# Side-chain swaps in a nanobody directed at a phosphotyrosine phosphatase domain

The target is a phosphotyrosine protein phosphatase I domain-containing protein from Candidatus Cloacimonas sp., possibly a single domain of it: MKKVLIICTGNSCRSIMAEAIINHFLKKQWQAFSAGTHPSHVHPYAIKALQELGTEVQGLRSKSISEFWDSEDLDLVVTVCDSAKENCPIFHKPIPRVHMSFEDPVRYGALDFEEAMQGFRKVRADIVARLLPMLQAYEH

The starting binder is a 116-residue nanobody (VHH): EVQLVESGGGLVQAGGSLGLSCSASGLTSSILQTGWYRQAPGKQREFVARIFIDGSTDYADTVKGRFTISRDNAKNTVYLQMNSLKPEDTAVYYCSSLTIFADDYWGQGTLVTVSS

The two are predicted to dock like this:
């Protein structure tokens, strides 16, 4: 089983959703973690979007990349926003990196609940459609 | 946008075997998992088995070791091989797929009757 770290800025939406989705749908091949360059809080609409897929949401938390500095067993790092790509530090050991940008769903958070959820669902679907096939096809 | 058609149901003697098929059409590339559920008369629908896009599988405890779920991606078809059938396996069996949009699609069901 391979280990992947998904990095965004706040670790509130995109990387949180990616962690849960990978651990639910690709559990044969991957164990996923997520972190932020400036961690904040897990967004409640990200949680609701994950619950709609039946994914486990217990234990999800926003956390700093610093929790992974000394990791020796990560096989892949994925940055999911442009700020994280630019600000992701070099880990102690060389780890392959991939960049796959997704829209920040926080922009939808000021909308009425149903409209906001449509935005979060759109970003969730983009994560599923693009990130999962890349990981499934990942050789190593 | 996904359509599911079950087939393979019928009458079988206790201890026998039966294979079910779930054929998918439409936007099949959007499917994340496909599962089988069953509902006996007067009971709630219950989970039987599911297969995820990575090929990993889950089974209800009541069917482990007797039922096997598998998938043929070229045919967009998911199978449920049911062995060592018991009268309590009598139910309408439904195929269900979850898509990347979190939509659940269901077939219309196929009846399996296990006689003693």
């Amino acid at each position: 089983m391979k280990k992947v770290l998904i990095i965004c800025t706040g670790n509130s939406c995109r990387s949180i959703m990616a962690e849960a989705i990978i651990n639910h749908f690709l559990k044969k091949q991957w164990q996923a973690f997520s972190a932020g360059t400036h961690p904040s809080h897990v967004h409640p609409y990200a949680i609701k979007a994950l619950q709609e897929l039946g994914t486990e949401v217990q234990g999800l938390r926003s956390k700093s990349i610093s929790e992974f500095w000394d990791s020796e067993d990560l096989d892949l790092v994925v940055t999911v926003c442009d700020s994280a790509k630019e600000n992701c530090p070099i880990f102690h050991k060389p780890i392959p990196r991939v960049h796959m940008s997704f829209e920040d769903p926080v922009r939808y958070g000021a909308l009425d609940f149903e409209e906001a959820m449509q935005g979060f669902r759109k970003v969730r679907a983009d994560i599923v459609a693009r990130l999962l096939p890349m990981l499934q096809a990942y050789e190593h | 946008e996904v359509q599911l058609v079950e087939s393979g149901g019928g009458l079988v003697q206790a201890g026998g075997s039966l294979g079910l098929s779930c054929s998918a059409s439409g936007l099949t590339s959007s499917i994340l998992q496909t599962g089988w559920y069953r509902q006996a008369p007067g009971k709630q629908r219950e989970f039987v088995a599911r297969i995820f896009i990575d090929g990993s599988t889950d089974y209800a405890d009541t069917v482990k070791g007797r039922f096997t779920i598998s998938r043929d991606n070229a045919k967009n078809t998911v199978y449920l091989q049911m062995n060592s059938l018991k009268p309590e396996d009598t139910a309408v069996y439904y195929c269900s797929s979850l898509t990347i949009f979190a939509d659940d699609y269901w077939g219309q069901g196929t009846l399996v009757t296990v006689s003693s």

The site comprises the target's helical H24 and F25, the adjoining loop from L26, a helical patch at E52 and L53, and the helical stretch carrying A125, V128 and Q136. The nanobody meets it with L32 of CDR1, several CDR2 residues and the tip of CDR3. Numbering is sequential along each chain, not by an antibody scheme. All structures and binding outcomes here are computed, and none is measured.

## D54->E

In the binder's CDR2, D54 rests on target L26 and hydrogen-bonds to the backbone of K27 and K28. Against the target, the D54->E form is predicted to perform far worse than the starting design.

No reliable pose emerges. Glutamate keeps the charge but adds a methylene, which may be too much length so close to the target's backbone.

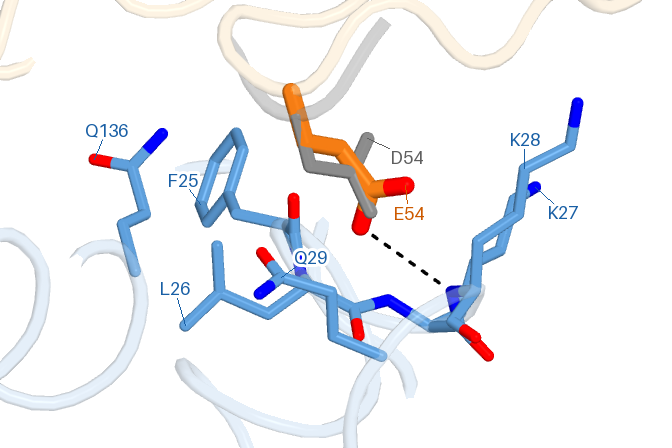
D54->E beside target F25 to Q29 and Q136, with the old side chain gray, the new one orange and target residues blue. Dashes in these pictures mark polar contacts in a single prediction; the text follows the consensus of the predictions, so the two can differ.

## L32->R, F52->Y, S56->T and F101->Y

Binder L32 contacts target F25 and V128, and F52 lies against H24, F25 and K27. S56 grazes K27 and K28, while F101 sits on A125. The prediction marks this design as probably a far worse binder than the start.

Its placement is uncertain. A charged arginine among nonpolar neighbors is a plausible cause, but the four swaps cannot be separated.

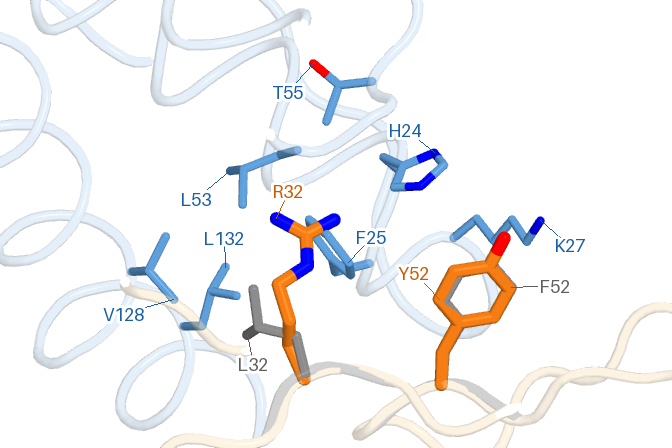
L32->R and F52->Y laid onto the earlier pose, near target H24, F25, K27, L53 and V128.

## Q33->L, I53->W, S56->E and A102->D

Binder Q33 only brushes target H24 and F25, as S56 does K27 and K28. I53 contacts L26 and Q136, and A102 contacts E52 and L53. For this combination, predicted binding is far lower.

The model finds no dependable arrangement. Aspartate could repel target E52, and tryptophan could crowd L26, though neither is tested alone.

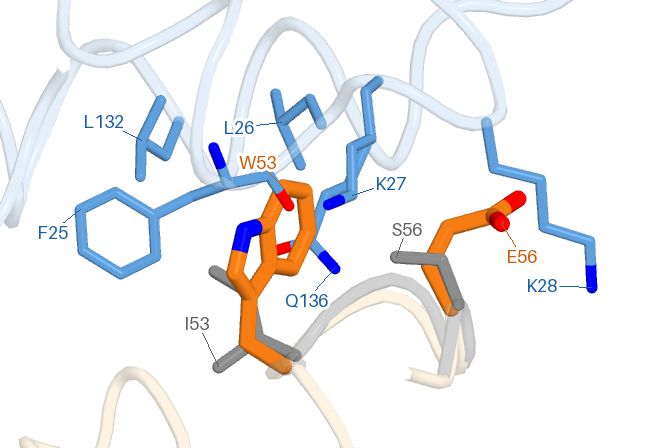
I53->W and S56->E laid onto the earlier pose, near target F25 to K28, L132 and Q136.

## L32->I, G55->Y, I100->L and F101->V

Binder L32 and I100 both touch target V128, with L32 also on F25. G55 skims K28, and F101 covers A125. This form is expected to perform far worse than the starting design.

The pose is again unresolved. The swaps reshape two aliphatic contacts, enlarge a glycine and remove a ring, and any of these could contribute.

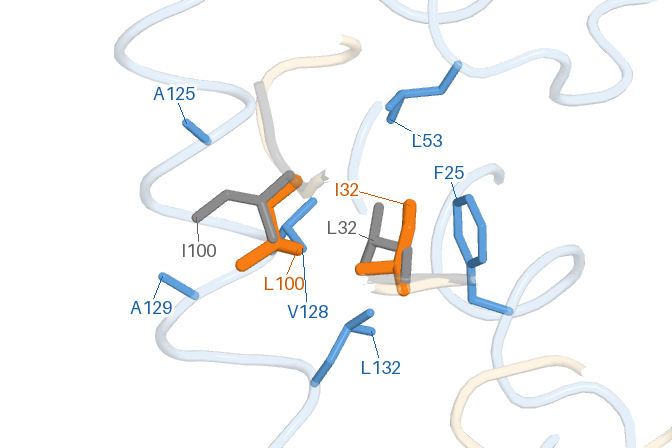
L32->I and I100->L laid onto the earlier pose, near target F25, L53, A125, V128, A129 and L132.

## A102->I

The methyl group of A102, in the binder's CDR3, lies against target E52 and L53. The swap probably yields a far worse binder, according to the model.

No trustworthy contacts can be assigned. Because this is the only change, the result suggests little room for a branched side chain here.

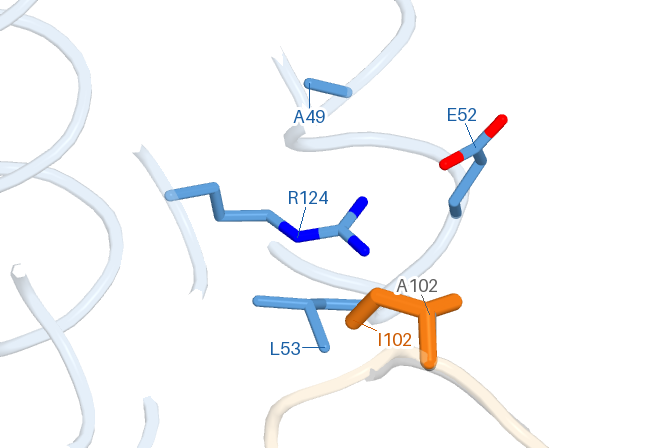
A102->I laid onto the earlier pose, near target A49, E52, L53 and R124.

## I53->F, D58->Q, I100->V and F101->M

Binder I53 touches target L26 and Q136, and D58 forms a salt bridge with K27. I100 and F101 rest on V128 and A125, respectively. Computed binding for this design is lower, so the start remains the best design so far.

The complex is not modelled with confidence. The lost charge pair and the smaller CDR3 side chains are possible causes, but their effects are confounded with the new ring at 53.

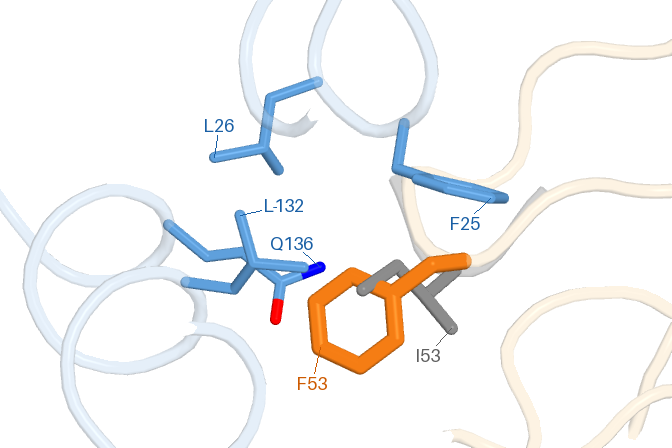
I53->F with target F25, L26, L132 and Q136.

## S30->T, F52->Y, I100->M and F101->Y

Binder S30, in CDR1, has no stable target contact. F52 lies on target H24, F25 and K27, I100 on V128, and F101 on A125. This form is predicted to outperform the start, and all four swaps carry forward.

Both tyrosines keep their predecessors' partners, and T30 still makes no stable contact. M100 spans A125, V128 and A129, plausibly because its long, flexible chain follows the helix surface. Elsewhere, binder L32 trades target V128 for L53, binder I53 gains F25, D54 packs against K28, and A102 leaves L53.

No single swap can take the credit. Both tyrosines also appear in the earlier design with L32->R and S56->T, which shifts suspicion for that loss toward those two swaps.

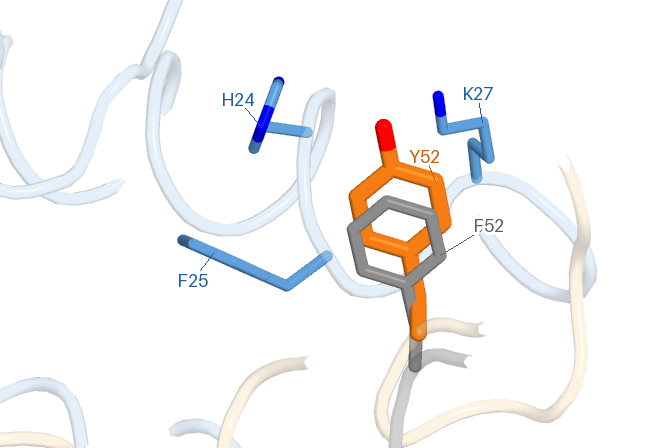
F52->Y with target H24, F25 and K27.

## D54->G

Binder D54 now contacts target L26 and K28 and hydrogen-bonds to the backbone of K27 and K28. The model rates the glycine design as probably a better binder, making it the best design so far.

G54 forms a backbone-to-backbone hydrogen bond with target F25, and its backbone also bonds to Q29. Binder T30 and L32 both gain contact with V128. Removing the side chain probably lets CDR2 settle closer to the target loop, consistent with the earlier penalty for the longer glutamate.

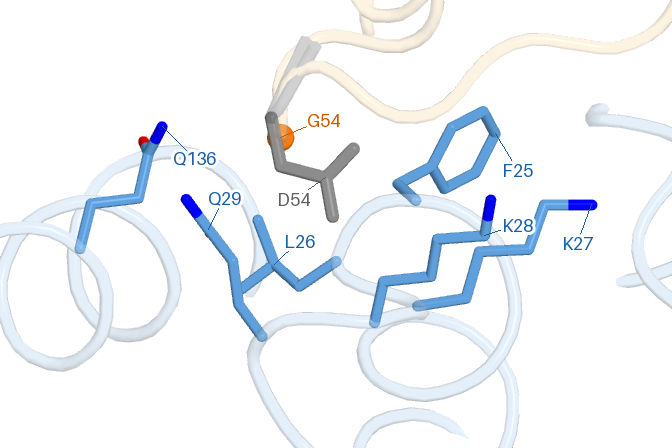
D54->G with target F25 to Q29 and Q136.

## L32->F

Binder L32 sits among target F25, L53 and V128. For L32->F, predicted binding is far lower than for the best design so far.

The variant has no credible pose. Phenylalanine is hydrophobic too, but its rigid ring may not fit this space. The earlier arginine and isoleucine designs also fit a preference for leucine, although both carry other swaps.

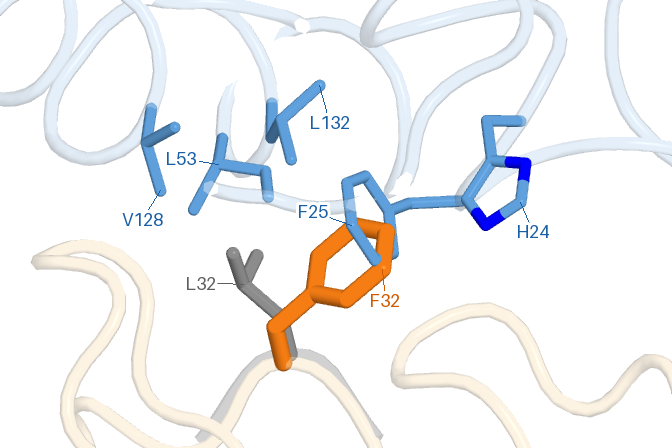
L32->F laid onto the earlier pose, near target H24, F25, L53, V128 and L132.

## Y52->L

The ring of binder Y52 lies against target H24, F25 and K27. The Y52->L form is predicted to perform on a par with the best design so far, and tyrosine stays.

L52 retains H24 and F25 but not K27. The salt bridge from binder D58 to K27 also disappears, as does the contact of binder L98 with F25. Nonpolar cover of H24 and F25 seems sufficient at 52, and the salt bridge appears dispensable in this setting.

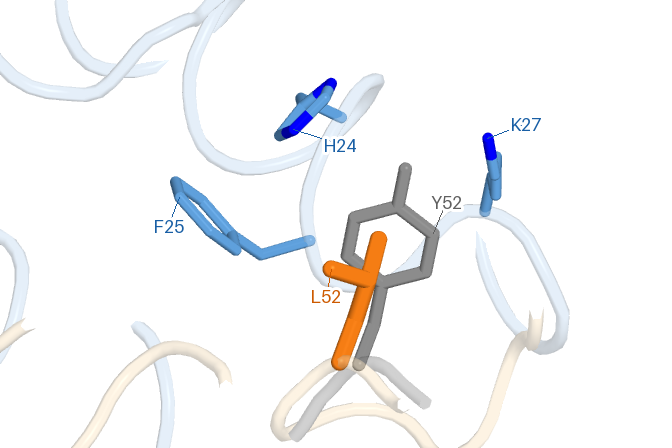
Y52->L with target H24, F25 and K27.

## Y101->W

Binder Y101, in CDR3, contacts only target A125. The prediction indicates that tryptophan probably makes a better binder, and this becomes the best design so far.

W101 reaches R121 and K122 as well as A125, while the backbone of binder M100 gains a hydrogen bond to R124. The broad indole likely covers more of the helix, lying over the small alanine and along the aliphatic stems of the basic residues.

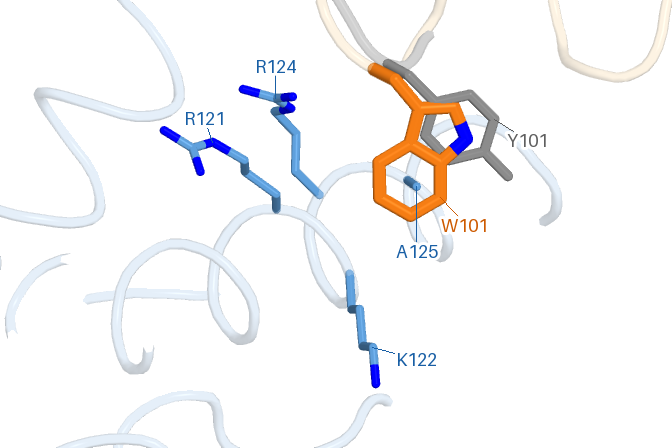
Y101->W with target R121, K122, R124 and A125.

## L98->Y

Binder L98, also in CDR3, nestles against target F25 and L53. For L98->Y, computed binding is far lower, and leucine is retained.

Y98 still touches L53 and adds a hydrogen bond to its backbone, but it loses F25. The longer, polar-tipped ring probably fits this nonpolar patch poorly. Lost F25 contact is unlikely to be the whole reason, since the Y52->L design loses it without a clear penalty.

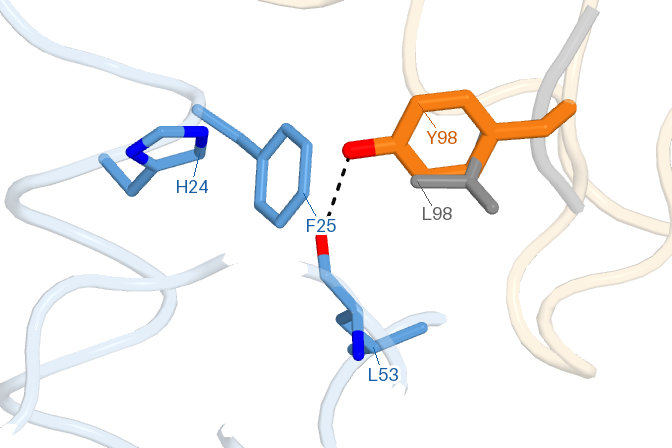
L98->Y with target H24, F25 and L53.

## Y52->F

In the best design so far, binder Y52 contacts target H24, F25 and K27 and also hydrogen-bonds to K27. Returning to phenylalanine is modelled as a probably neutral change, and it is not adopted.

F52 keeps the same packing partners without the hydrogen bond. The hydroxyl therefore seems to add little, in agreement with the tolerance for leucine.

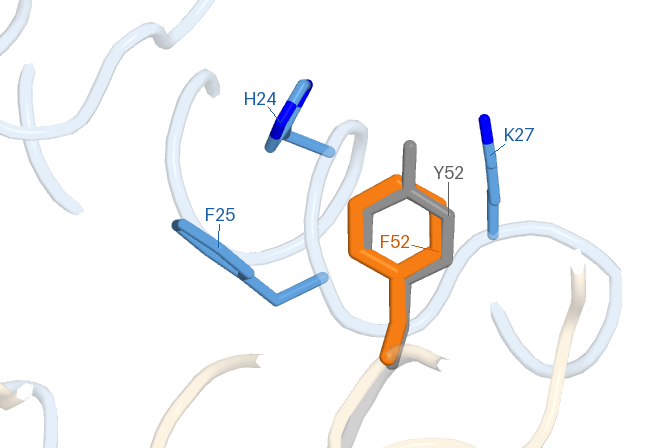
Y52->F with target H24, F25 and K27.

## W101->Q

Binder W101 covers target R121, K122 and A125. The W101->Q form is expected to perform far worse than the best design so far.

Q101 makes only a glancing contact with R124. Binder M100 loses its backbone hydrogen bond to R124, and T30 loses V128. A smaller polar side chain apparently cannot replace the ring surface, which may also steady neighboring contacts.

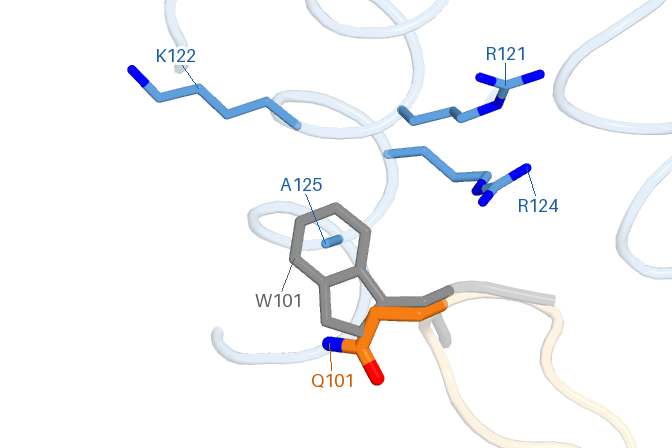
W101->Q with target R121, K122, R124 and A125.

## M100->L

Binder M100 rests on target A125 and V128, with its backbone bonded to R124. For M100->L, predicted binding is lower, and methionine is kept.

L100 preserves both packing contacts, but the R124 bond is absent and binder T30 loses V128. The branched side chain may seat CDR3 less well than flexible methionine does.

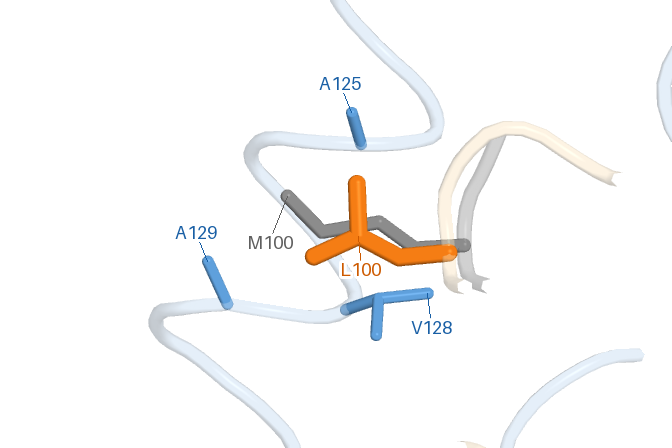
M100->L with target A125, V128 and A129.

## The resulting design

The best design overall carries S30->T, F52->Y, D54->G, I100->M and F101->W: EVQLVESGGGLVQAGGSLGLSCSASGLTSTILQTGWYRQAPGKQREFVARIYIGGSTDYADTVKGRFTISRDNAKNTVYLQMNSLKPEDTAVYYCSSLTMWADDYWGQGTLVTVSS

It is predicted to bind far better than the start, with a confidently modelled interface.

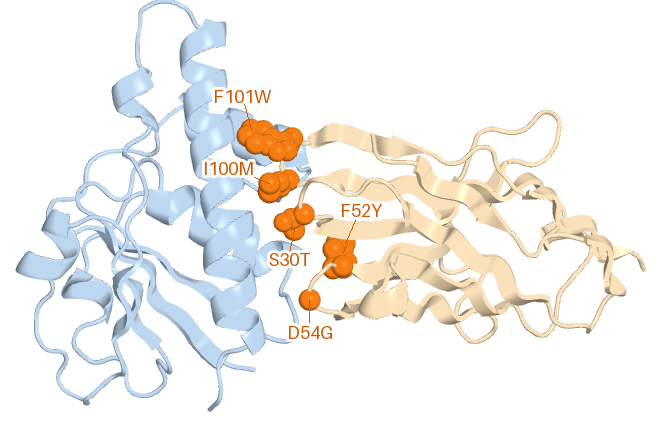
The whole final complex, with the target pale blue, the binder pale orange and side chains that differ from the start as orange spheres.

## What the target wants from a binder

The predictions favor leucines at binder positions 32 and 98 against the nonpolar patch of target F25 and L53, with L32 also reaching V128. On the helix from target R121 to V128, they favor flexible methionine at 100 and broad tryptophan at 101. At the target's F25 to Q29 segment, they favor glycine at 54, which bonds through its backbone.

Position 52 accepts tyrosine, phenylalanine or leucine over target H24 and F25, and polar contacts with K27 appear secondary. Position 102, beside target E52, seems best left small. The predictions disfavor aromatic rings at 32 and 98, glutamate at 54, isoleucine at 102, glutamine at 101 and, less strongly, leucine at 100.